Biochemist: The target is an exo-alpha-sialidase from a Planctomycetaceae bacterium: MNGPSIAGHATQVAVAWFTRPESRDPQVRLARSQDAGEHFGQVVTIDQERPLGRPAVAVLSDGSAFVCWLRRAAGHSELCAARVVEEGRIATQWTLATVSAGRASGFPRVTADGLAAIVCWTNGNAPDSTVRAVRVSFAR

The starting nanobody, numbered sequentially, is: EVQLVESGGGQVETGGSLRLSCQASGSTFSEYFLAWFRQRPGKEREFVATIAAINNIITYGSSVKGRFTISRDNAKSTVYLQMNSLKPEDTAVYYCYARRGIPRSWGQGTQVTVSS

Predicted starting complex, target first:
Amino acid sequence: MNGPSIAGHATQVAVAWFTRPESRDPQVRLARSQDAGEHFGQVVTIDQERPLGRPAVAVLSDGSAFVCWLRRAAGHSELCAARVVEEGRIATQWTLATVSAGRASGFPRVTADGLAAIVCWTNGNAPDSTVRAVRVSFAR
Amino acid sequence: EVQLVESGGGQVETGGSLRLSCQASGSTFSEYFLAWFRQRPGKEREFVATIAAINNIITYGSSVKGRFTISRDNAKSTVYLQMNSLKPEDTAVYYCYARRGIPRSWGQGTQVTVSS
């Protein structure tokens, strides 16, 4: 499932999506609005190095966007994250975890708690899949 | 592009313990996602334990959770795997893995053999 993800905080809105641009490799992209979704700014490419998709986004209390998604790794998927700050700059990127192979694994979701992101995902295959959750905190 | 060298493998009896070490060379060790993978005889390589750079987020494979502990020492540019309550099924070549962004690095592997 590779539908878009949307989140907001105050008048800040962020949308993240997975796409395959015409004649190019897959990408994860982000757009943000400062006017509650009436206008969206410049599209930011978060990942163009063959992401698997499944993006999720949250908007932190400082207006930055926290995006997580999946990327292929050797025999497994990796749960990746990025924080996008003012003017679309990607401040930092990380690999948060390795996710087991299988179609039921790696459905990330994220929510904000102030300057922290709470990220959860599934790991393993039904019926024995588990839900993992982590808190990613940033300094003020 | 970091070079990784594992050590601490060897032979141990069921129920025993080993501590693996992986020494990294190069700069910026504190920024790396670090992991241990293993390849058991006749099986594909599988992750064992991971430790992320951000907030030291740790995950374990289901077969080792509760028995193995990953840790990192950024001052020594070293990641560790403490393996307790070892079983014959843990016999494998263990690999250190590091990633920062797109590039990935693997160690050469160290053999762990658990005898019954």
């Amino acid at each position: 499932m590779n539908g878009p993800s949307i989140a907001g905080h105050a008048t800040q809105v962020a949308v993240a999506w997975f796409t395959r641009p015409e004649s190019r490799d897959p990408q994860v992209r982000l757009a943000r609005s400062q006017d509650a979704g009436e206008h969206f700014g410049q599209v930011v490419t978060i990942d163009q190095e063959r992401p698997l998709g499944r993006p999720a986004v949250a908007v932190l209390s400082d207006g930055s966007a926290f995006v997580c998604w999946l990327r292929r790794a050797a025999g497994h998927s990796e749960l990746c994250a990025a924080r996008v700050v003012e003017e679309g700059r990607i401040a930092t990127q990380w690999t948060l975890a390795t996710v087991s192979a299988g179609r039921a694994s790696g459905f990330p979701r994220v929510t904000a708690d102030g300057l922290a992101a709470i990220v959860c995902w599934t790991n393993g295959n039904a019926p024995d899949s588990t839900v993992r959750a982590v808190r990613v905190s940033f300094a003020r | 592009e970091v070079q990784l060298v594992e050590s601490g493998g060897g032979q141990v009896e069921t129920g025993g313990s080993l501590r693996l070490s992986c020494q990294a060379s190069g700069s910026t060790f504190s920024e790396y996602f670090l992991a241990w993978f293993r390849q058991r005889p006749g099986k594909e390589r599988e992750f064992v334990a991971t430790i992320a750079a951000i907030n030291n987020i740790i995950t374990y494979g289901s077969s080792v959770k509760g028995r193995f502990t990953i840790s990192r020492d950024n001052a020594k540019s070293t990641v560790y795997l403490q393996m307790n309550s070892l079983k014959p099924e843990d016999t494998a070549v263990y690999y250190c893995y590091a990633r920062r962004g797109i590039p990935r690095s693997w160690g050469q592997g160290t053999q762990v053999t658990v005898s019954s």

Structural biologist: All structures and binding effects here are computed estimates, not measurements.

Biochemist: Do I54F, G101S and I102M together damage binding?

Structural biologist: They do; predicted binding suffers. In the baseline, our best design so far, I54 in CDR2 packs against target W94 and V136. In CDR3, G101 grazes target R71 and I102 meets target E49. The variant has no reliable pose, so the cause is unclear.

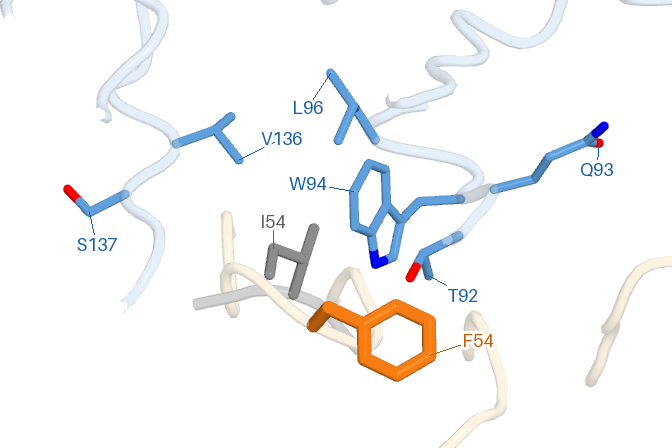
I54F overlaid on the earlier pose near target W94 and V136, with the old side chain gray, the new orange and target residues blue. These views use one predicted model apiece and draw its polar contacts as dashes; the text counts only contacts that most of the models share.

Biochemist: With A52P, I54H and T59D, should we expect improvement?

Structural biologist: No, expect a decline. These CDR2 positions originally touch target L96, W94, V136 and W121. More polar side chains may suit that greasy surface poorly, but no dependable pose emerges.

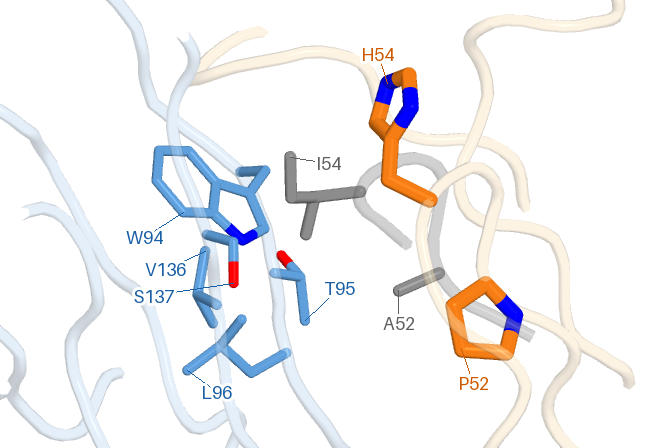
I54H and A52P near target W94, L96 and V136.

Biochemist: Could I57P, G101D and I102G boost binding?

Structural biologist: No, they are predicted to reduce it, and the placement becomes uncertain. I57 in CDR2 normally covers target V134 and V136. Proline restricts the backbone and glycine removes I102's side chain, so several causes are possible.

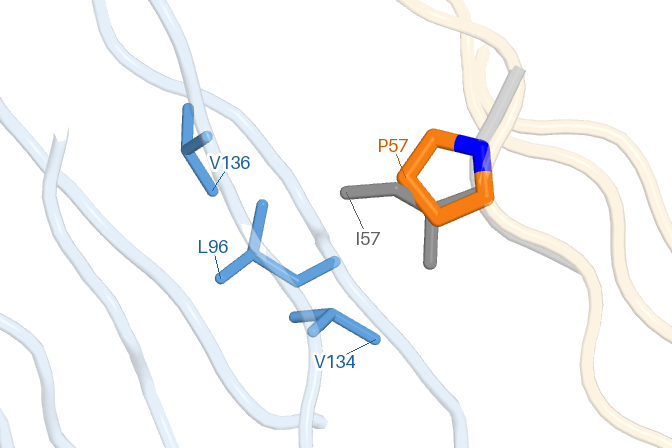
I57P overlaid on the earlier pose near target V134 and V136.

Biochemist: How should I57W with Y97F rank?

Structural biologist: Below the baseline in predicted binding, without a trustworthy pose. Phenylalanine lacks the hydroxyl with which Y97 in CDR3 hydrogen-bonds to target E78, while tryptophan may crowd the target's valines. Either could matter.

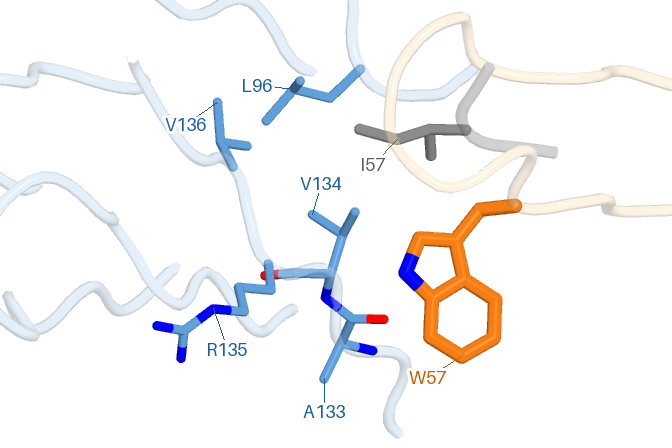
I57W near target L96, V134 and V136.

Biochemist: I'm curious whether R99S leaves the target bound more firmly.

Structural biologist: Yes, more firmly in the prediction. R99 in CDR3 forms a salt bridge with target E78 but sits near the positive target R71. Serine plausibly relieves that repulsion, and it hydrogen-bonds to target E78 and T95. The pose shifts: the binder's G101 backbone gains bonds to target R71 and W94, while contacts with target L96, T98 and S137 are lost. R99S enters the baseline.

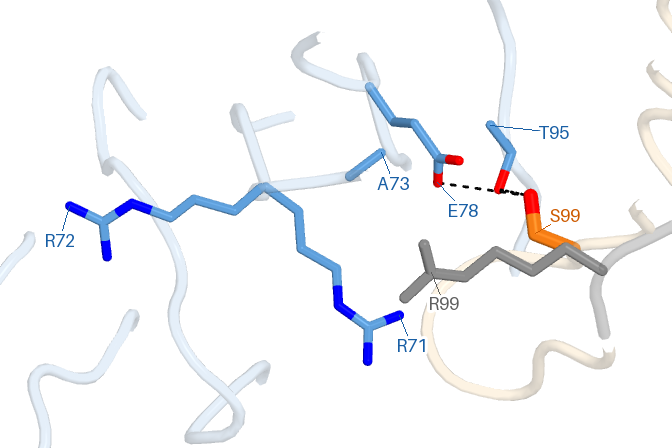
R99S near target R71, E78 and T95.

Biochemist: Does G101V give better affinity?

Structural biologist: No, much poorer predicted affinity. The G101 backbone bonds to target R71, W94 and T95. Branched valine may disturb that arrangement, though no credible pose shows how.

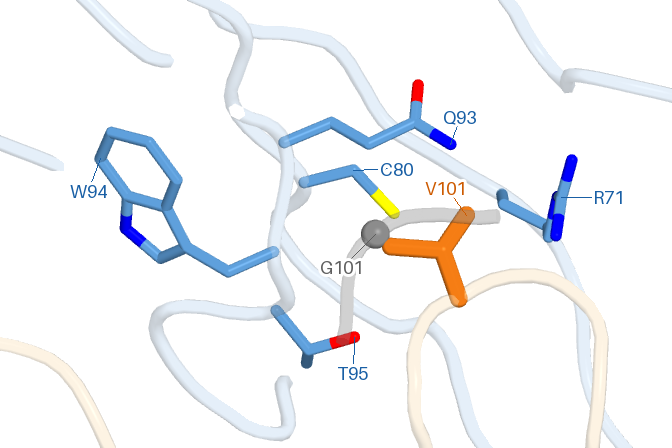
G101V near target R71, W94 and T95.

Biochemist: Do F33L and T59V damage binding?

Structural biologist: They don't; predicted binding is stable. In CDR1, leucine keeps phenylalanine's packing against target T95 and A97 but loses T98. Position 59 trades a glancing contact with target R132 for one with T98. Gains and losses elsewhere seem to balance, and neither substitution is kept.

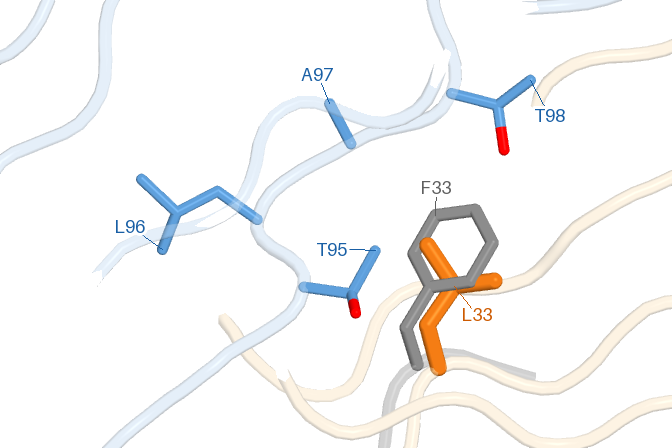
F33L near target T95, A97 and T98.

Biochemist: If we introduce I54E, should the binder improve?

Structural biologist: No, expect a steep decline, with no reliable pose. I54 now lies against target W94, V134 and V136, a hydrophobic patch where burying a charge is probably costly.

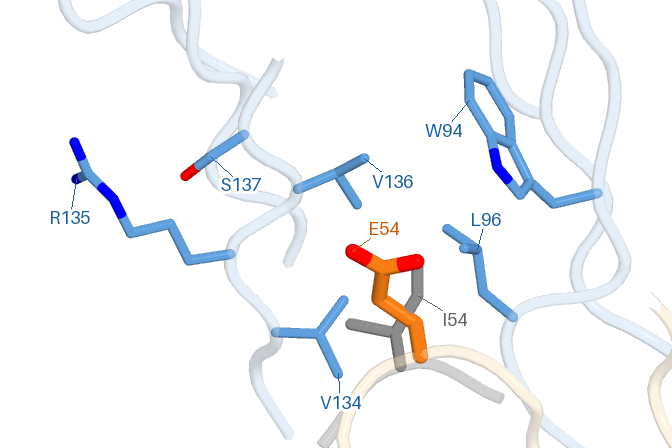
I54E near target W94, V134 and V136.

Biochemist: Could I54T with S99G boost binding?

Structural biologist: No, they are expected to reduce it sharply. Threonine offers that patch less hydrophobic surface, and glycine lacks the hydroxyl S99 presents to target E78 and T95. The pose is uncertain, and the two effects can't be separated.

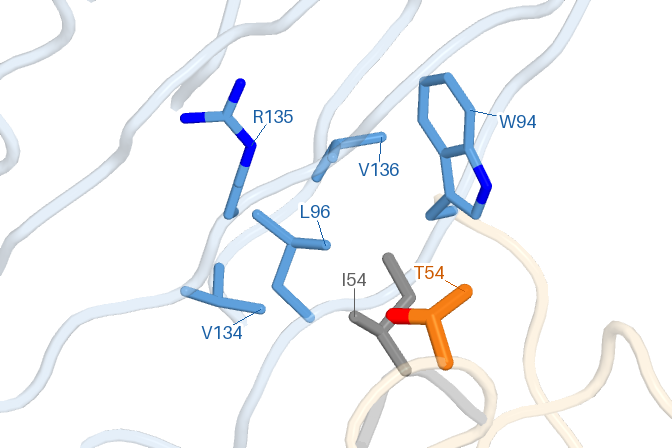
I54T overlaid on the earlier pose near target W94, V134 and V136.

Biochemist: Where does a variant with I57V, T59I and R100G rank?

Structural biologist: Far below the baseline, as modelled, with no convincing placement. I57 rests on target V134, T59 skims target R132, and R100 in CDR3 brushes target Q93 through T95. Such modest contacts don't explain so large a drop.

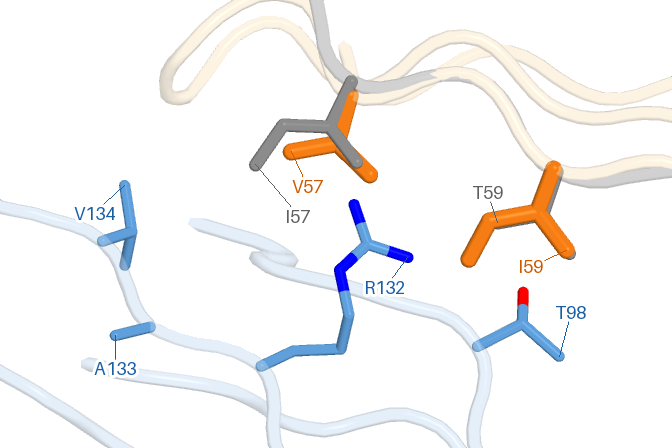
I57V and T59I overlaid on the earlier pose near target T98, R132 and V134.

Biochemist: I wonder whether F33L with T59Q holds the target more firmly.

Structural biologist: Yes, a firmer hold is predicted. Where threonine only skims target R132, the longer glutamine hydrogen-bonds to both the backbone and side chain of target T98. Binder T50 also packs there, and L33 keeps target T95 and A97. Since F33L with T59V is neutral, glutamine appears to make the difference. Both substitutions carry forward.

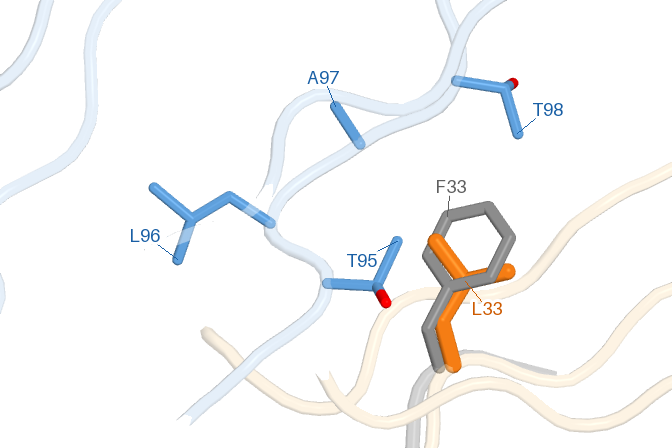
F33L near target T95, A97 and T98.

Biochemist: Do Q59T and I102Y give better affinity?

Structural biologist: No, far poorer computed affinity. Threonine gives up both bonds to target T98. I102 packs against target D47 and Q93; tyrosine keeps D47 and the backbone bonds to target R71 and Q93, but trades Q93 packing for E49. Its new hydrogen bond to E49 evidently doesn't compensate.

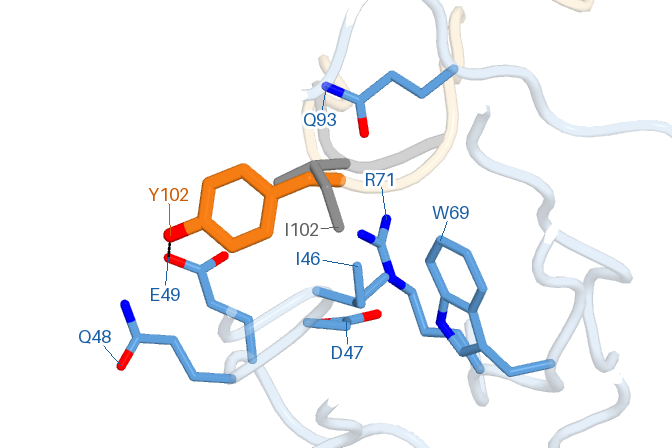
I102Y near target D47, E49 and Q93.

Biochemist: Does G101V damage binding in this baseline?

Structural biologist: It does; predicted binding suffers badly. Valine packs against target R71, C80, Q93 and W94, but the backbone bonds to W94 and T95 disappear. Neighboring I102 loses its bonds to target R71 and Q93 and its packing on D47. Those losses seem to outweigh the new contacts, including a salt bridge from binder R104 to target E78.

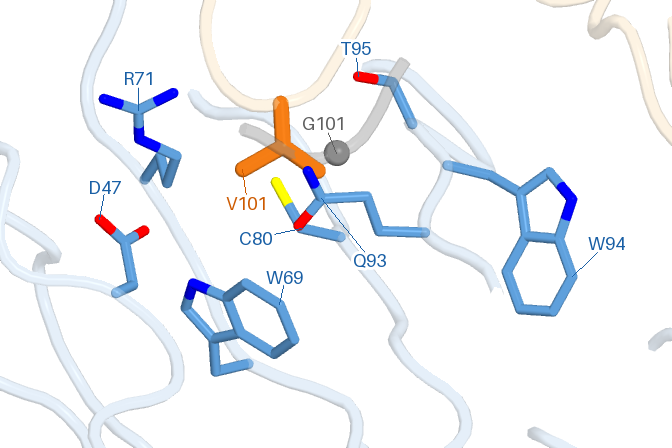
G101V near target R71, C80, Q93 and W94.

Biochemist: Should we expect improvement from R100Q?

Structural biologist: No, expect a decline. Arginine now packs against target Q93, whereas the shorter glutamine only brushes Q93 through T95. Lost reach or lost charge could be responsible.

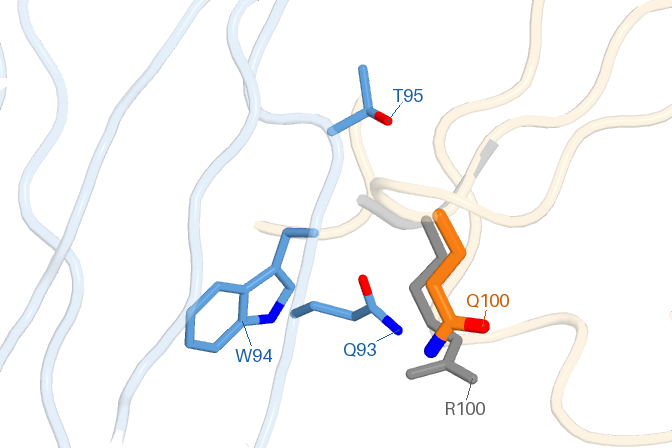
R100Q near target Q93, W94 and T95.

Biochemist: Could I102Y alone boost binding?

Structural biologist: No, predicted binding falls greatly. The backbone bonds survive, but packing again moves from target Q93 to E49. With Q59 intact, tyrosine itself accounts for this drop, perhaps because its ring fits less well than compact isoleucine.

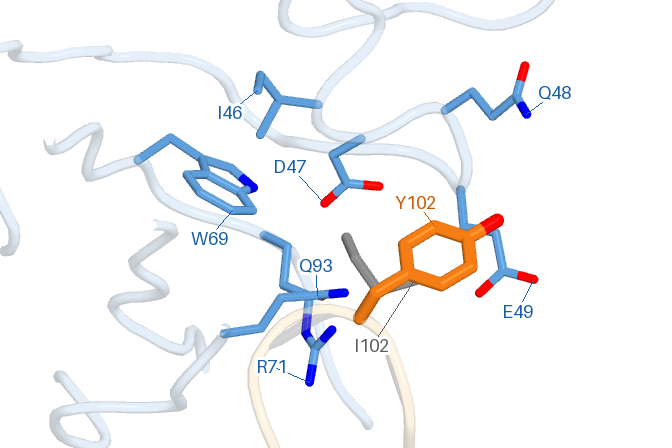
I102Y near target D47, E49 and Q93.

Biochemist: How should Q59T with I102F rank?

Structural biologist: Below the baseline in the prediction. Threonine exchanges the target T98 bonds for one to R132, although binder T50 gains a bond to T98. Phenylalanine packs against target I46, D47, W69 and Q93, but its backbone bonds vanish, as does binder G101's bond to target W94. Broader packing apparently fails to make up for the lost bonds.

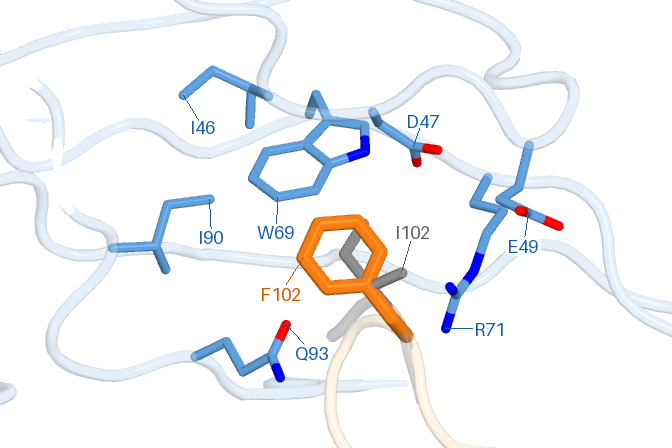
I102F near target I46, D47, W69 and Q93.

Biochemist: I'm curious whether N55G, G101V and R104K together tighten binding.

Structural biologist: Yes, predicted binding is much firmer, and all three are kept. Position 55 in CDR2 stays peripheral, moving from target V134 toward R135 and V136. V101 packs against target C80, Q93 and W94, losing the backbone bond to W94 but retaining those to R71 and T95. In CDR3, K104 swaps packing on target R71 for A73 and forms a salt bridge with E78, though R71's like charge remains close.

Biochemist: Why does this differ from G101V alone?

Structural biologist: That variant also gains the salt bridge, and both lose I102's backbone bonds. Here, however, the bond to target T95 survives, and binder L33, A52 and I54 all close onto target L96. The combination may seat both the valine and the other loops better, but no single substitution can take the credit.

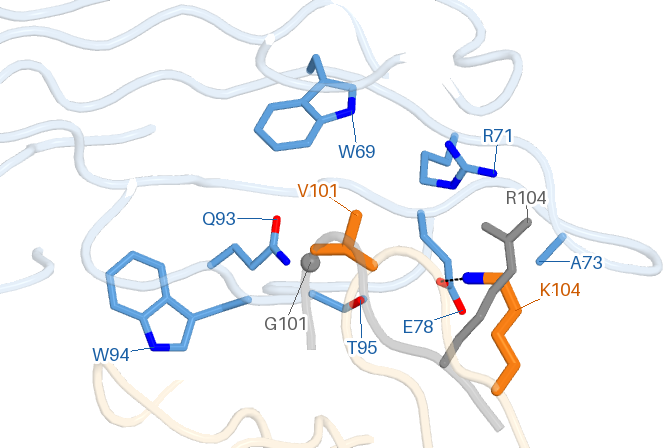
G101V and R104K near target R71, A73, E78, Q93 and W94.

Biochemist: Do I57R and V101A give better affinity?

Structural biologist: No, much poorer predicted affinity. Arginine abandons isoleucine's packing on target L96 and V134 and puts a positive charge near target R132. Alanine keeps the backbone bonds but no longer reaches target W94. Binder L33, A52 and I54 also lose target L96. Repulsion and lost packing could both contribute.

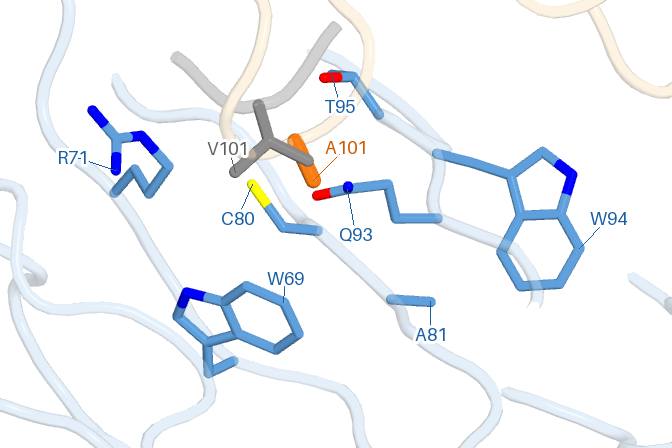
V101A near target C80, Q93 and W94.

Biochemist: Which design is best overall?

Structural biologist: The one carrying F33L, N55G, T59Q, R99S, G101V and R104K, with a confidently modelled interface and predicted binding far better than the start: EVQLVESGGGQVETGGSLRLSCQASGSTFSEYLLAWFRQRPGKEREFVATIAAIGNIIQYGSSVKGRFTISRDNAKSTVYLQMNSLKPEDTAVYYCYASRVIPKSWGQGTQVTVSS

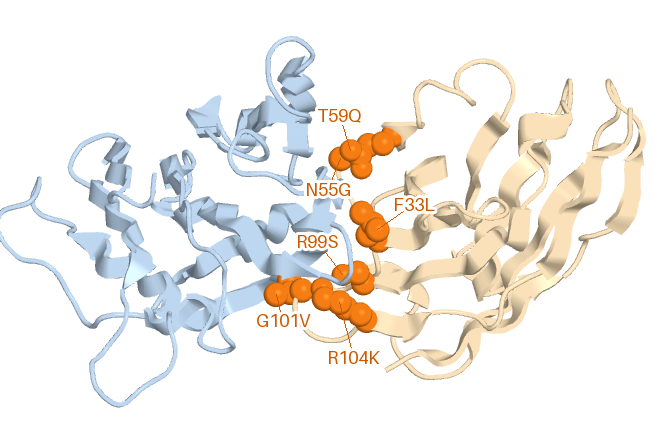
The final complex, with the target pale blue, the binder pale orange and side chains that differ from the start as orange spheres.

Biochemist: What does this target want from a binder?

Structural biologist: The predictions favor hydrophobic cover along the target strand from W94 to A97 and over neighboring V134 and V136, supplied by binder L33, A52, I54 and I57. Around that they favor well-placed polar groups: glutamine at 59 for target T98, a small hydroxyl side chain at 99 for target E78 and T95, and Y97 and K104 also engaging E78. In CDR3 they prefer arginine to glutamine at 100, isoleucine at 102, and backbone bonds from 101 to target R71 and T95.

They disfavor a negative charge at 54, arginine at 99 beside target R71, and tyrosine at 102. Arginine at 57 and phenylalanine at 102 are suspect too, though each appears only alongside another substitution. Valine at 101 depends on context: it is disfavored alone and favored in the company of N55G and R104K.